The target is the C2 domain of human C2 calcium-dependent domain-containing protein 4C.

Target sequence: PRGSVRLLAEYEAGQARLRVHLLAAEGLYDRLCDARSINCCVGLCLVPGKLQKQRSTIVKNSRRPVFNEDFFFDGLGPASVRKLALRIKVVNKGSSLKRDTLLGEKELPLTSLLPFL

Starting nanobody (numbered sequentially, not by an antibody scheme): DVQLVESGGGLVQPGGSLRLSCAASGFTVGDAFMGWFRQAPGKEREFIGAIWWSGGNTYYAVSEKGRFTISRDNSKNTLYLQMNSLRPEDTAVYYCAAETESYFVQILRNLAYWGQGTLVTVSS

Backbone model:
């Protein structure tokens, strides 16, 4: 299925940091799946190195989860921006009896997020 | 053909209000992800807020501090930005943008369709 995660990325030069606002996701779950099994969580980190790893809250019971969450990645000068990428990883969180299920993963160079750098 | 046409910009005094319109053609606004952006002289384009899919969920950038309201009228296929308590620093070209396709990660600065912009000048 074609699914999406919508986010905003902004570079705050005065604070040398990247702000990522995670809005929502849709289309990541089969419309026939039991919504009660839905535990959507988005992970973010900088690569290479899996730096400043962060995760959203777990949004349950919705095929169209809404997060409205901010994530900040600090210590990013212009050289770091040219060398790093943001990895976005979306999972359905498992229980004590089930593993997490990967729903999608993408790495986006910070230069592609921030074309003026 | 997808088009977005902003209107309603102009000169307004500090403390005033202005309503911008974004008339859409080639797609249904109720089925799209749509947002407003602005760009002041010498500054980067700034995200103001968005409205997405049916149900009209809205999100606003922290910097707007409750002065702006995004809405849409599906019968007129139009997106609106109501701006209140305007200040000189709100002077900018205001843009409407839309995305009609699904990508695994959608970056809001890279939406597929953009209007031409409408100038808002807040000055005495």
């Amino acid at each position: 299925p074609r699914g999406s995660v919508r986010l905003l990325a902004e570079y705050e030069a005065g604070q040398a940091r990247l702000r990522v606002h995670l809005l929502a996701a849709e289309g990541l779950y089969d419309r026939l799946c039991d919504a009660r099994s839905i535990n959507c969580c988005v992970g973010l980190c900088l690569v290479p190195g899996k730096l400043q790893k962060q995760r959203s809250t777990i949004v349950k019971n919705s095929r169209r989860p809404v997060f409205n969450e901010d994530f900040f990645f600090d210590g990013l000068g212009p050289a770091s921006v040219r060398k790093l990428a943001l990895r976005i990883k979306v999972v359905n969180k498992g229980s004590s009896l089930k593993r997490d299920t990967l729903l999608g993963e993408k790495e986006l160079p910070l230069t592609s997020l921030l074309p003026f750098l | 053909d997808v088009q977005l046409v902003e209107s309603g910009g102009g000169l307004v005094q500090p403390g005033g209000s202005l309503r911008l319109s974004c008339a859409a053609s080639g797609f249904t606004v109720g089925d799209a992800f749509m947002g407003w952006f602005r760009q002041a002289p010498g500054k980067e384009r700034e995200f103001i807020g968005a409205i997405w899919w049916s149900g009209g969920n809205t999100y606003y950038a922290v910097s707007e501090k409750g002065r702006f309201t995004i809405s849409r009228d599906n019968s007129k296929n139009t997106l609106y930005l109501q701006m209140n308590s305007l200040r000189p620093e709100d002077t900018a070209v205001y843009y409407c943008a839309a995305e009609t396709e699904s990508y695994f990660v959608q970056i809001l600065r890279n939406l597929a369709y953009w209007g031409q912009g409408t100038l808002v000048t807040v000055s005495s």

The structures and binding changes described here are computational predictions, not experimental observations.

## Round 1: Tyr59→Gln + Phe104→Leu

The binder's Tyr59, in CDR2, hydrogen-bonded to target Arg19 and His21 and lay against His21 and Leu23. Its Phe104, in CDR3, paired backbones with target Val5 and nestled among Val5, Leu28, Val90, Gly104, Glu105 and Lys106.

The complex with the Tyr59→Gln + Phe104→Leu variant was predicted to be far weaker than the starting one. No reliable binding pose emerged. Losing two aromatic rings may have removed too much packing, but this round could not separate their effects.

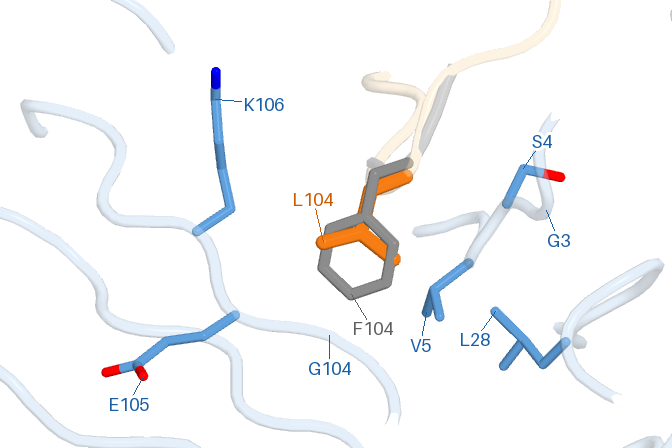
Phe104→Leu, with the old side chain gray, the new one orange, and target residues including Val5, Leu28 and Lys106 blue. Only one of the repeated predictions is pictured each time, with dashes for its possible hydrogen bonds; the discussion ignores those that don't recur across predictions.

## Round 2: Gln106→Ile

In CDR3, Gln106 made backbone hydrogen bonds with target Val5 and Leu7 and rested against Arg6. Gln106→Ile left the binder's predicted hold looser than the starting design's.

Isoleucine kept the Val5 bond and Arg6 contact but lost the Leu7 bond, and the binder's neighboring Val105 lost touch with target Ile88. A side chain that branches so near the backbone may have disturbed the pairing between the chains.

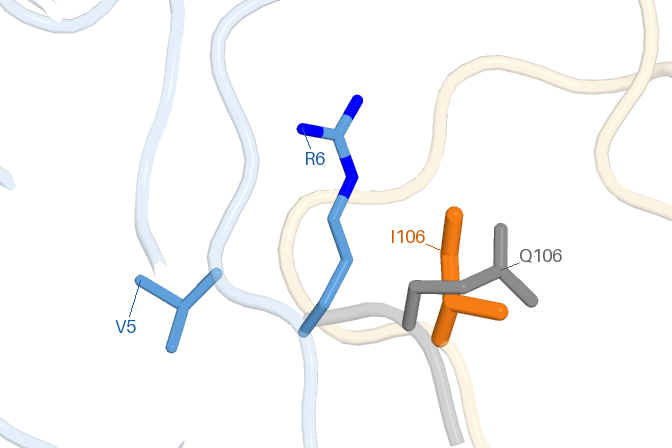
Gln106→Ile beside target Val5 and Arg6.

## Round 3: Phe104→Leu

This substitution changed only the binder ring lying among target Val5, Leu28, Val90 and Gly104 through Lys106. Under Phe104→Leu, predicted binding was essentially unaffected, and the starting design stayed in place.

Leucine kept the backbone bond to target Val5 but packed against only Gly104 and Glu105. A fairly large hydrophobic residue apparently sufficed, which suggested that the loss in round 1 came from Tyr59→Gln or from the combination.

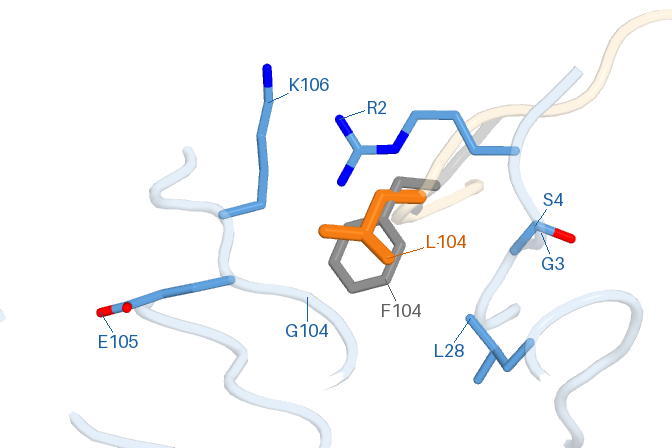
Phe104→Leu with target Leu28, Gly104, Glu105 and Lys106.

## Round 4: Trp53→Gly + Glu99→Asp

Trp53 in CDR2 leaned on target Arg64, while Glu99 in CDR3 had no lasting target contact. The Trp53→Gly + Glu99→Asp variant was expected to be less able to bind than the starting design.

Neither new residue held a steady contact, although binder Gln106 gained a hydrogen bond to target Arg6. The cost could have come from the missing ring or from the shorter acid altering the shape of CDR3.

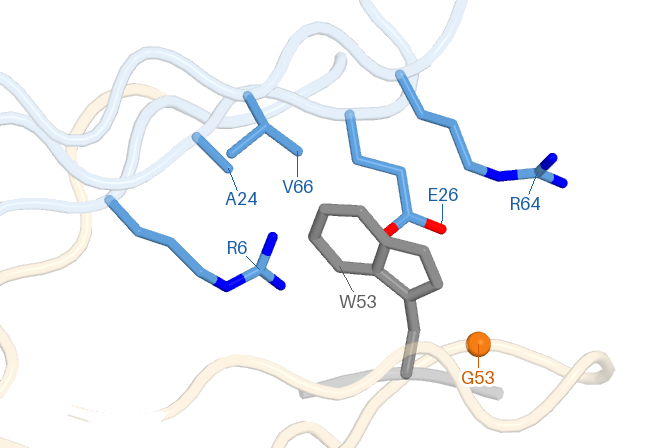
Trp53→Gly near target Glu26, Arg64 and Val66.

## Round 5: Phe33→Tyr

Let's talk about Phe33→Tyr, which added a hydroxyl to a CDR1 ring sitting against target Arg6 and Leu23. It badly hurt predicted binding relative to the starting design.

The variant could not be placed on the target with confidence. Possibly the hydroxyl had no room there, or was buried without a hydrogen-bond partner.

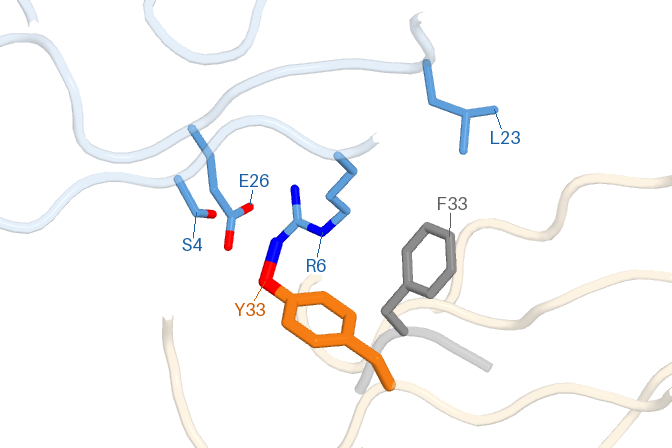
Phe33→Tyr with target Ser4, Arg6, Leu23 and Glu26.

## Round 6: Ser54→Gly + Phe104→Asp

The binder's Ser54, in CDR2, made no persistent contact, whereas its Phe104 covered the hydrophobic patch around target Val5, Leu28 and Val90. Checked in silico against the starting design, Ser54→Gly + Phe104→Asp looked like a major downgrade.

There was no dependable pose to inspect. Stripping water from a carboxylate to set it on a greasy patch is costly, so aspartate was a plausible cause, though glycine might also have loosened CDR2.

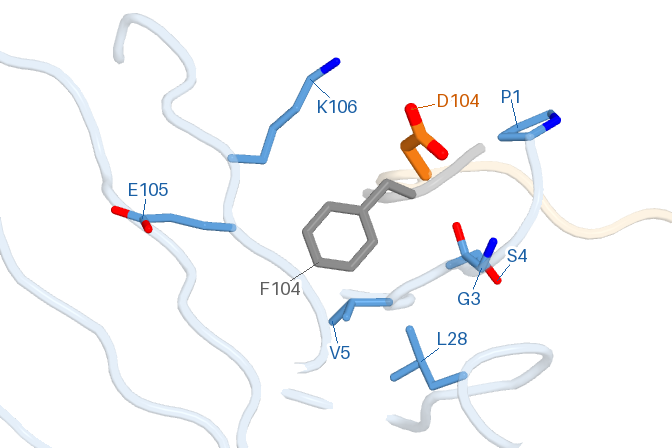
Phe104→Asp near target Val5, Leu28, Glu105 and Lys106.

## Round 7: Tyr59→Asp + Phe104→Lys

Charges replaced two binder aromatics: Tyr59, which touched target Arg19, His21 and Leu23, and Phe104, on the Val5 and Leu28 patch. The resulting complex was predicted to hold together far less tightly than the starting one.

Its geometry was too uncertain to assign contacts. Both substitutions put a charge where a ring had met nonpolar surface, and either might have been responsible.

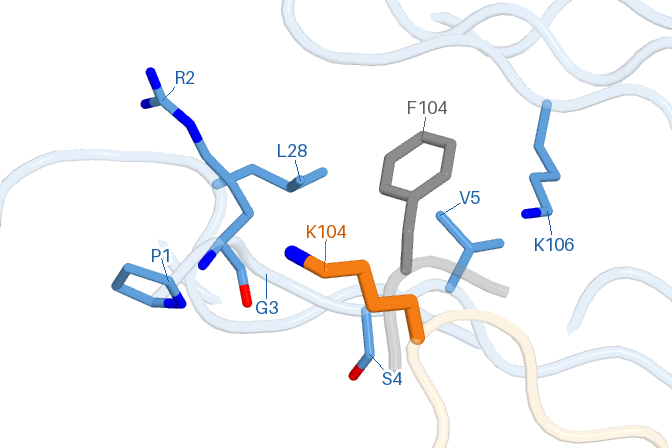
Phe104→Lys with target Arg2, Val5, Leu28 and Lys106.

## Round 8: Tyr103→Trp + Phe104→Arg

In CDR3, Tyr103 only grazed target Gly3, Ser4 and Val5, next to the binder's closely packed Phe104. Tyr103→Trp + Phe104→Arg left the computed grip far looser than the starting design's.

No convincing bound arrangement appeared. Arginine may have been a poor match for a hydrophobic patch bordered by target Lys106, but the bulkier tryptophan could not be ruled out.

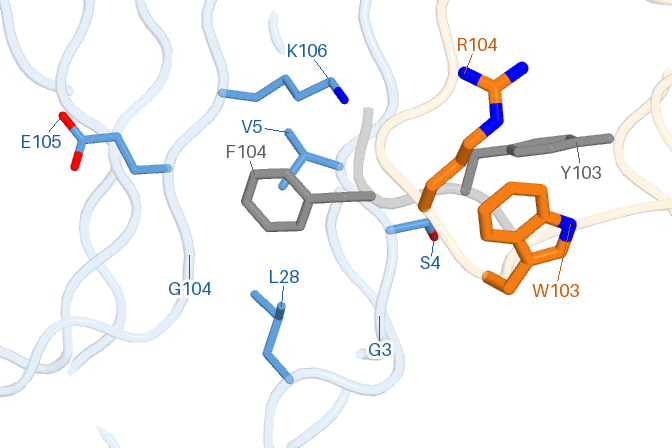
Tyr103→Trp + Phe104→Arg beside target Gly3, Ser4, Val5 and Leu28.

## Round 9: Trp53→Gly + Ile107→Val

Binder Trp53 contacted target Arg64, and Ile107 in CDR3 lay against target Leu7, Leu108 and Leu113. Under Trp53→Gly + Ile107→Val, modelled binding was about the same, so the starting design remained the best design so far.

Gly53 brushed target Glu26, Val107 retained Leu7 and Leu113, and binder Gln106 gained a hydrogen bond to target Arg6. This cast suspicion on Glu99→Asp in round 4, unless valine was offsetting a cost of losing the tryptophan.

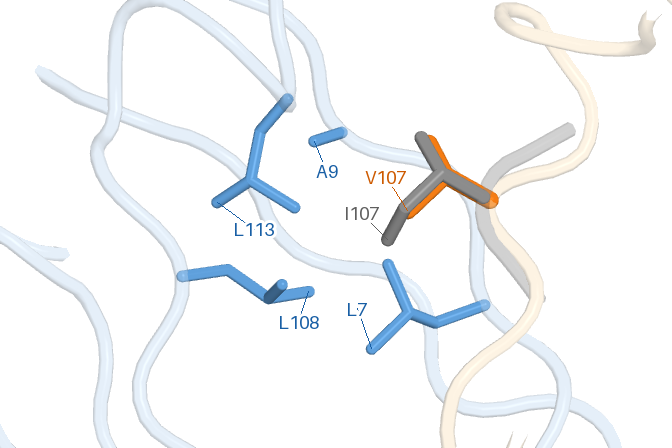
Ile107→Val among target Leu7, Ala9, Leu108 and Leu113.

## Round 10: Tyr103→Pro + Asn110→Leu

Both CDR3 residues made only glancing contacts, Tyr103 with target Gly3 through Val5 and Asn110 with target Ser112. The Tyr103→Pro + Asn110→Leu variant was expected to bind better than the starting design, and it became the best design so far.

Pro103 made a backbone hydrogen bond to target Ser4, Leu110 settled against target Pro115, and binder Trp52 picked up target Arg6. Proline may have stiffened the loop in a useful shape while leucine added hydrophobic contact, but neither was tested alone.

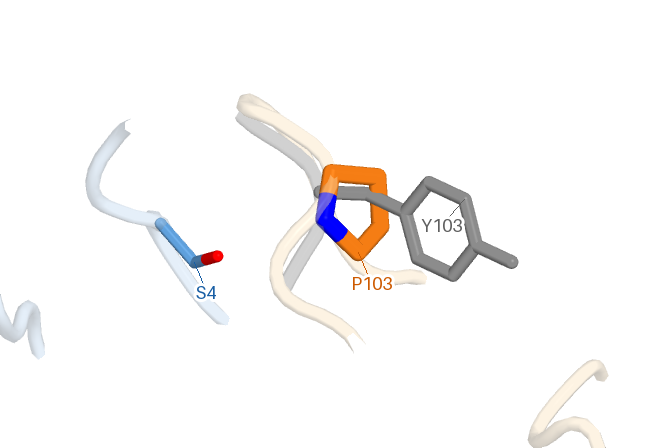
Tyr103→Pro next to target Ser4.

## Round 11: Ser102→Asp + Ile107→Val

Let's turn to Ser102→Asp + Ile107→Val. In CDR3, Ser102 skimmed target Arg2, Gly3 and Ser4, and Ile107 now touched target Leu7 and Leu113. The pair helped predicted binding relative to the round 10 design and was carried forward.

Asp102 packed against target Arg2 and Gly3 and formed a salt bridge with Arg2, while Val107 kept both leucine contacts. In CDR2, Trp53 gained hydrogen bonds to target Glu26, and Trp52 traded target Arg6 for Arg64. The new charge pairing offered a plausible explanation, though its share was not isolated.

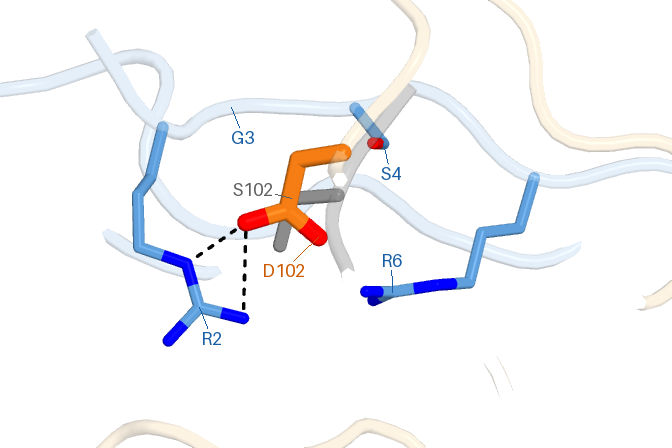
Ser102→Asp with target Arg2, Gly3, Ser4 and Arg6.

## Round 12: Asp31→Gln + Ala32→Gln

In CDR1, Asp31 had a backbone hydrogen bond to target Arg2, and Ala32 had no regular partner. Checked computationally, Asp31→Gln + Ala32→Gln looked like a steep downgrade from the round 11 design.

Neither glutamine engaged the target steadily. Binder Trp53 also lost its hydrogen bonds to target Glu26, although neighboring Trp52 gained one. Removing an acid near Arg2 while adding bulk may have unsettled both CDR1 and CDR2.

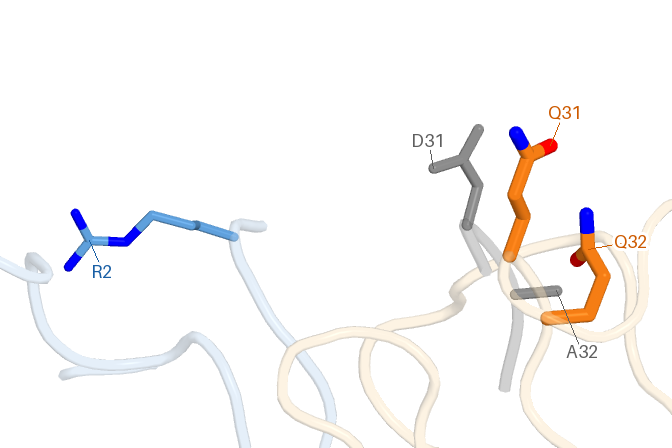
Asp31→Gln + Ala32→Gln near target Arg2.

## Round 13: Phe104→Val

Binder Phe104 still spanned target Val5, Leu28, Val90 and Gly104 through Lys106. The complex with the Phe104→Val variant was predicted to be less tight than with the best design so far.

Valine preserved the backbone bond to target Val5 but packed against Gly104 alone, and binder Trp53 lost its hydrogen bonds to target Glu26. New contacts elsewhere, including a salt bridge from binder Asp102 to target Arg6, evidently did not compensate. Valine was probably too short to fill a space where leucine had sufficed.

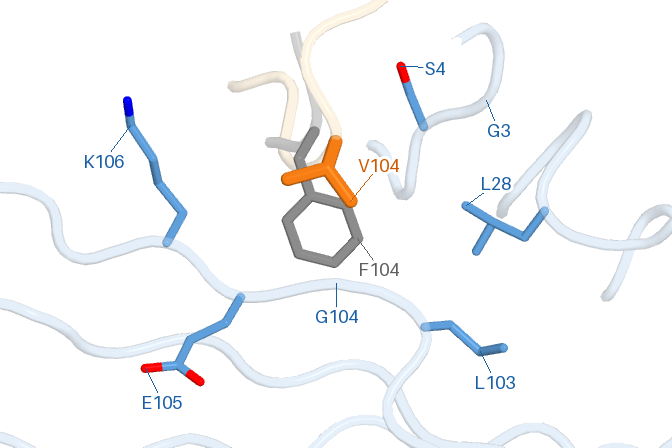
Phe104→Val with target Leu28, Gly104, Glu105 and Lys106.

## Round 14: Gly55→Lys + Tyr59→Phe

In CDR2, Gly55 just reached target Arg64, while Tyr59 now lay on target Leu23, Val66 and Asn68 and hydrogen-bonded to Asn68. Gly55→Lys + Tyr59→Phe left the predicted hold much looser than that of the best design so far.

Lys55 only grazed target Glu26, Phe59 packed against target Ala24 instead, and binder Trp53 lost its bonds and packing with Glu26. The missing hydroxyl may have mattered, or lysine may have distorted a turn that suited glycine.

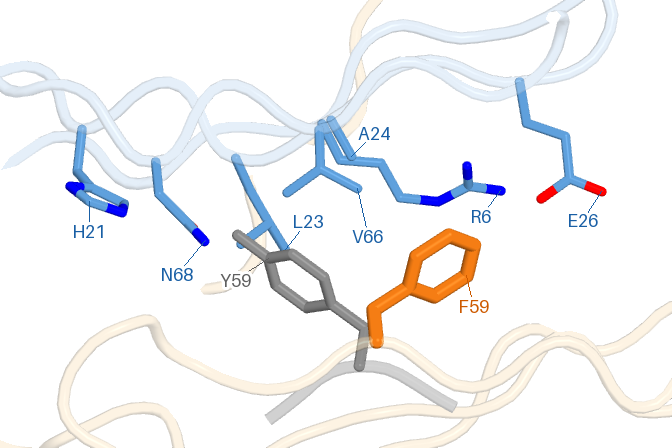
Tyr59→Phe among target Leu23, Ala24, Val66 and Asn68.

## Round 15: Tyr59→Gly

This removed the whole binder side chain that met target Leu23, Val66 and Asn68. Under Tyr59→Gly, computed binding was far worse than for the best design so far.

Glycine scarcely reached target Leu23, and binder Trp52 shifted onto that leucine, away from target Glu26 and Arg64. The tyrosine probably both supplied packing and helped position CDR2, consistent with rounds 1 and 7.

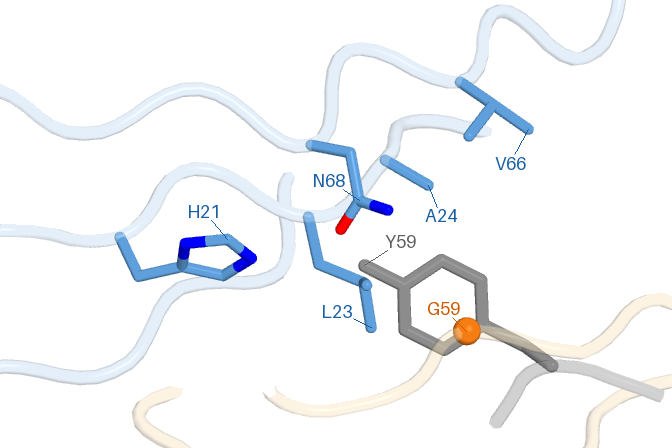
Tyr59→Gly with target His21, Leu23, Val66 and Asn68.

## Round 16: Phe104→Gly

Here the binder gave up the entire side chain covering the patch around target Val5, Leu28 and Val90. The Phe104→Gly variant was expected to be far less able to bind than the best design so far.

Glycine made backbone hydrogen bonds with target Gly3 and Val5 but provided no packing, and binder Phe47 and Trp52 lost contacts too. The trend from leucine through valine to glycine suggested that backbone pairing could not replace hydrophobic bulk.

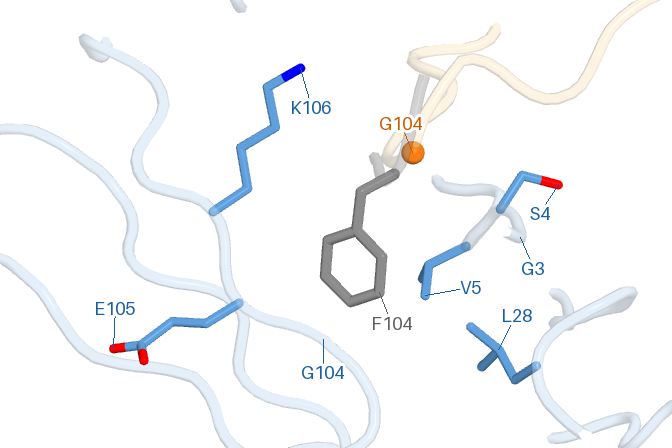
Phe104→Gly beside target Gly3, Val5, Leu28 and Lys106.

## Round 17: Trp52→Ser

Let's look at Trp52→Ser, which shrank a CDR2 residue lying across target Ala24, Glu26, Arg64 and Val66. It helped predicted binding relative to the best design so far and was kept.

Serine only lightly touched target Glu26. Binder Asn57 gained contact with target Arg64, and binder Tyr59 reached target Ala24 while losing its hydrogen bond to Asn68. Binder Asp102 stopped packing against target Arg2 but added a salt bridge to Arg6. Serine's own contacts did not explain the gain; perhaps removing the large ring let its neighbors settle more comfortably.

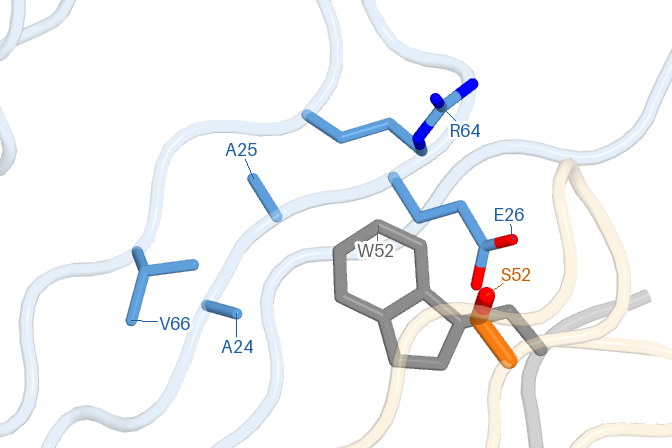
Trp52→Ser with target Ala24, Glu26, Arg64 and Val66.

## The final design and what the predictions favor

The best design overall carried Trp52→Ser + Ser102→Asp + Tyr103→Pro + Ile107→Val + Asn110→Leu. It had a confidently modelled interface and was predicted to bind far better than the starting design.

Final sequence: DVQLVESGGGLVQPGGSLRLSCAASGFTVGDAFMGWFRQAPGKEREFIGAISWSGGNTYYAVSEKGRFTISRDNSKNTLYLQMNSLRPEDTAVYYCAAETEDPFVQVLRLLAYWGQGTLVTVSS

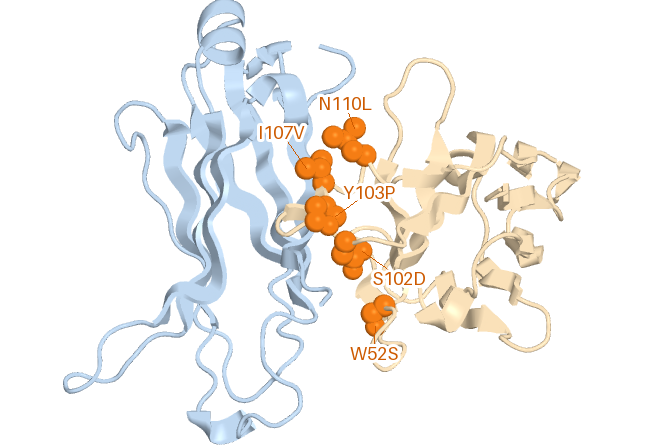
The final complex, with the target pale blue, the binder pale orange and side chains that differ from the start as orange spheres.

The predictions favored a CDR3 running along the target's strand, with binder Phe104, Gln106 and Leu108 bonding to the backbone of target Val5 and Leu7, and binder Val105 and Val107 adding hydrophobic contact. Position 104 needed a large nonpolar side chain, phenylalanine or, in the starting design, leucine. An acid at 102 facing target Arg2 and Arg6, proline at 103 and leucine at 110 were also favored, though each arrived as half of a pair.

Elsewhere on the binder, the predictions favored phenylalanine at 33, tyrosine at 59 and a small serine at 52, with Trp53 and Ser54 hydrogen-bonding to target Glu26. They argued against valine or glycine at 104, isoleucine at 106, tyrosine at 33 and glycine at 59. Charges at 104 and glutamines at 31 and 32 also looked worth avoiding, although that evidence came only from paired substitutions.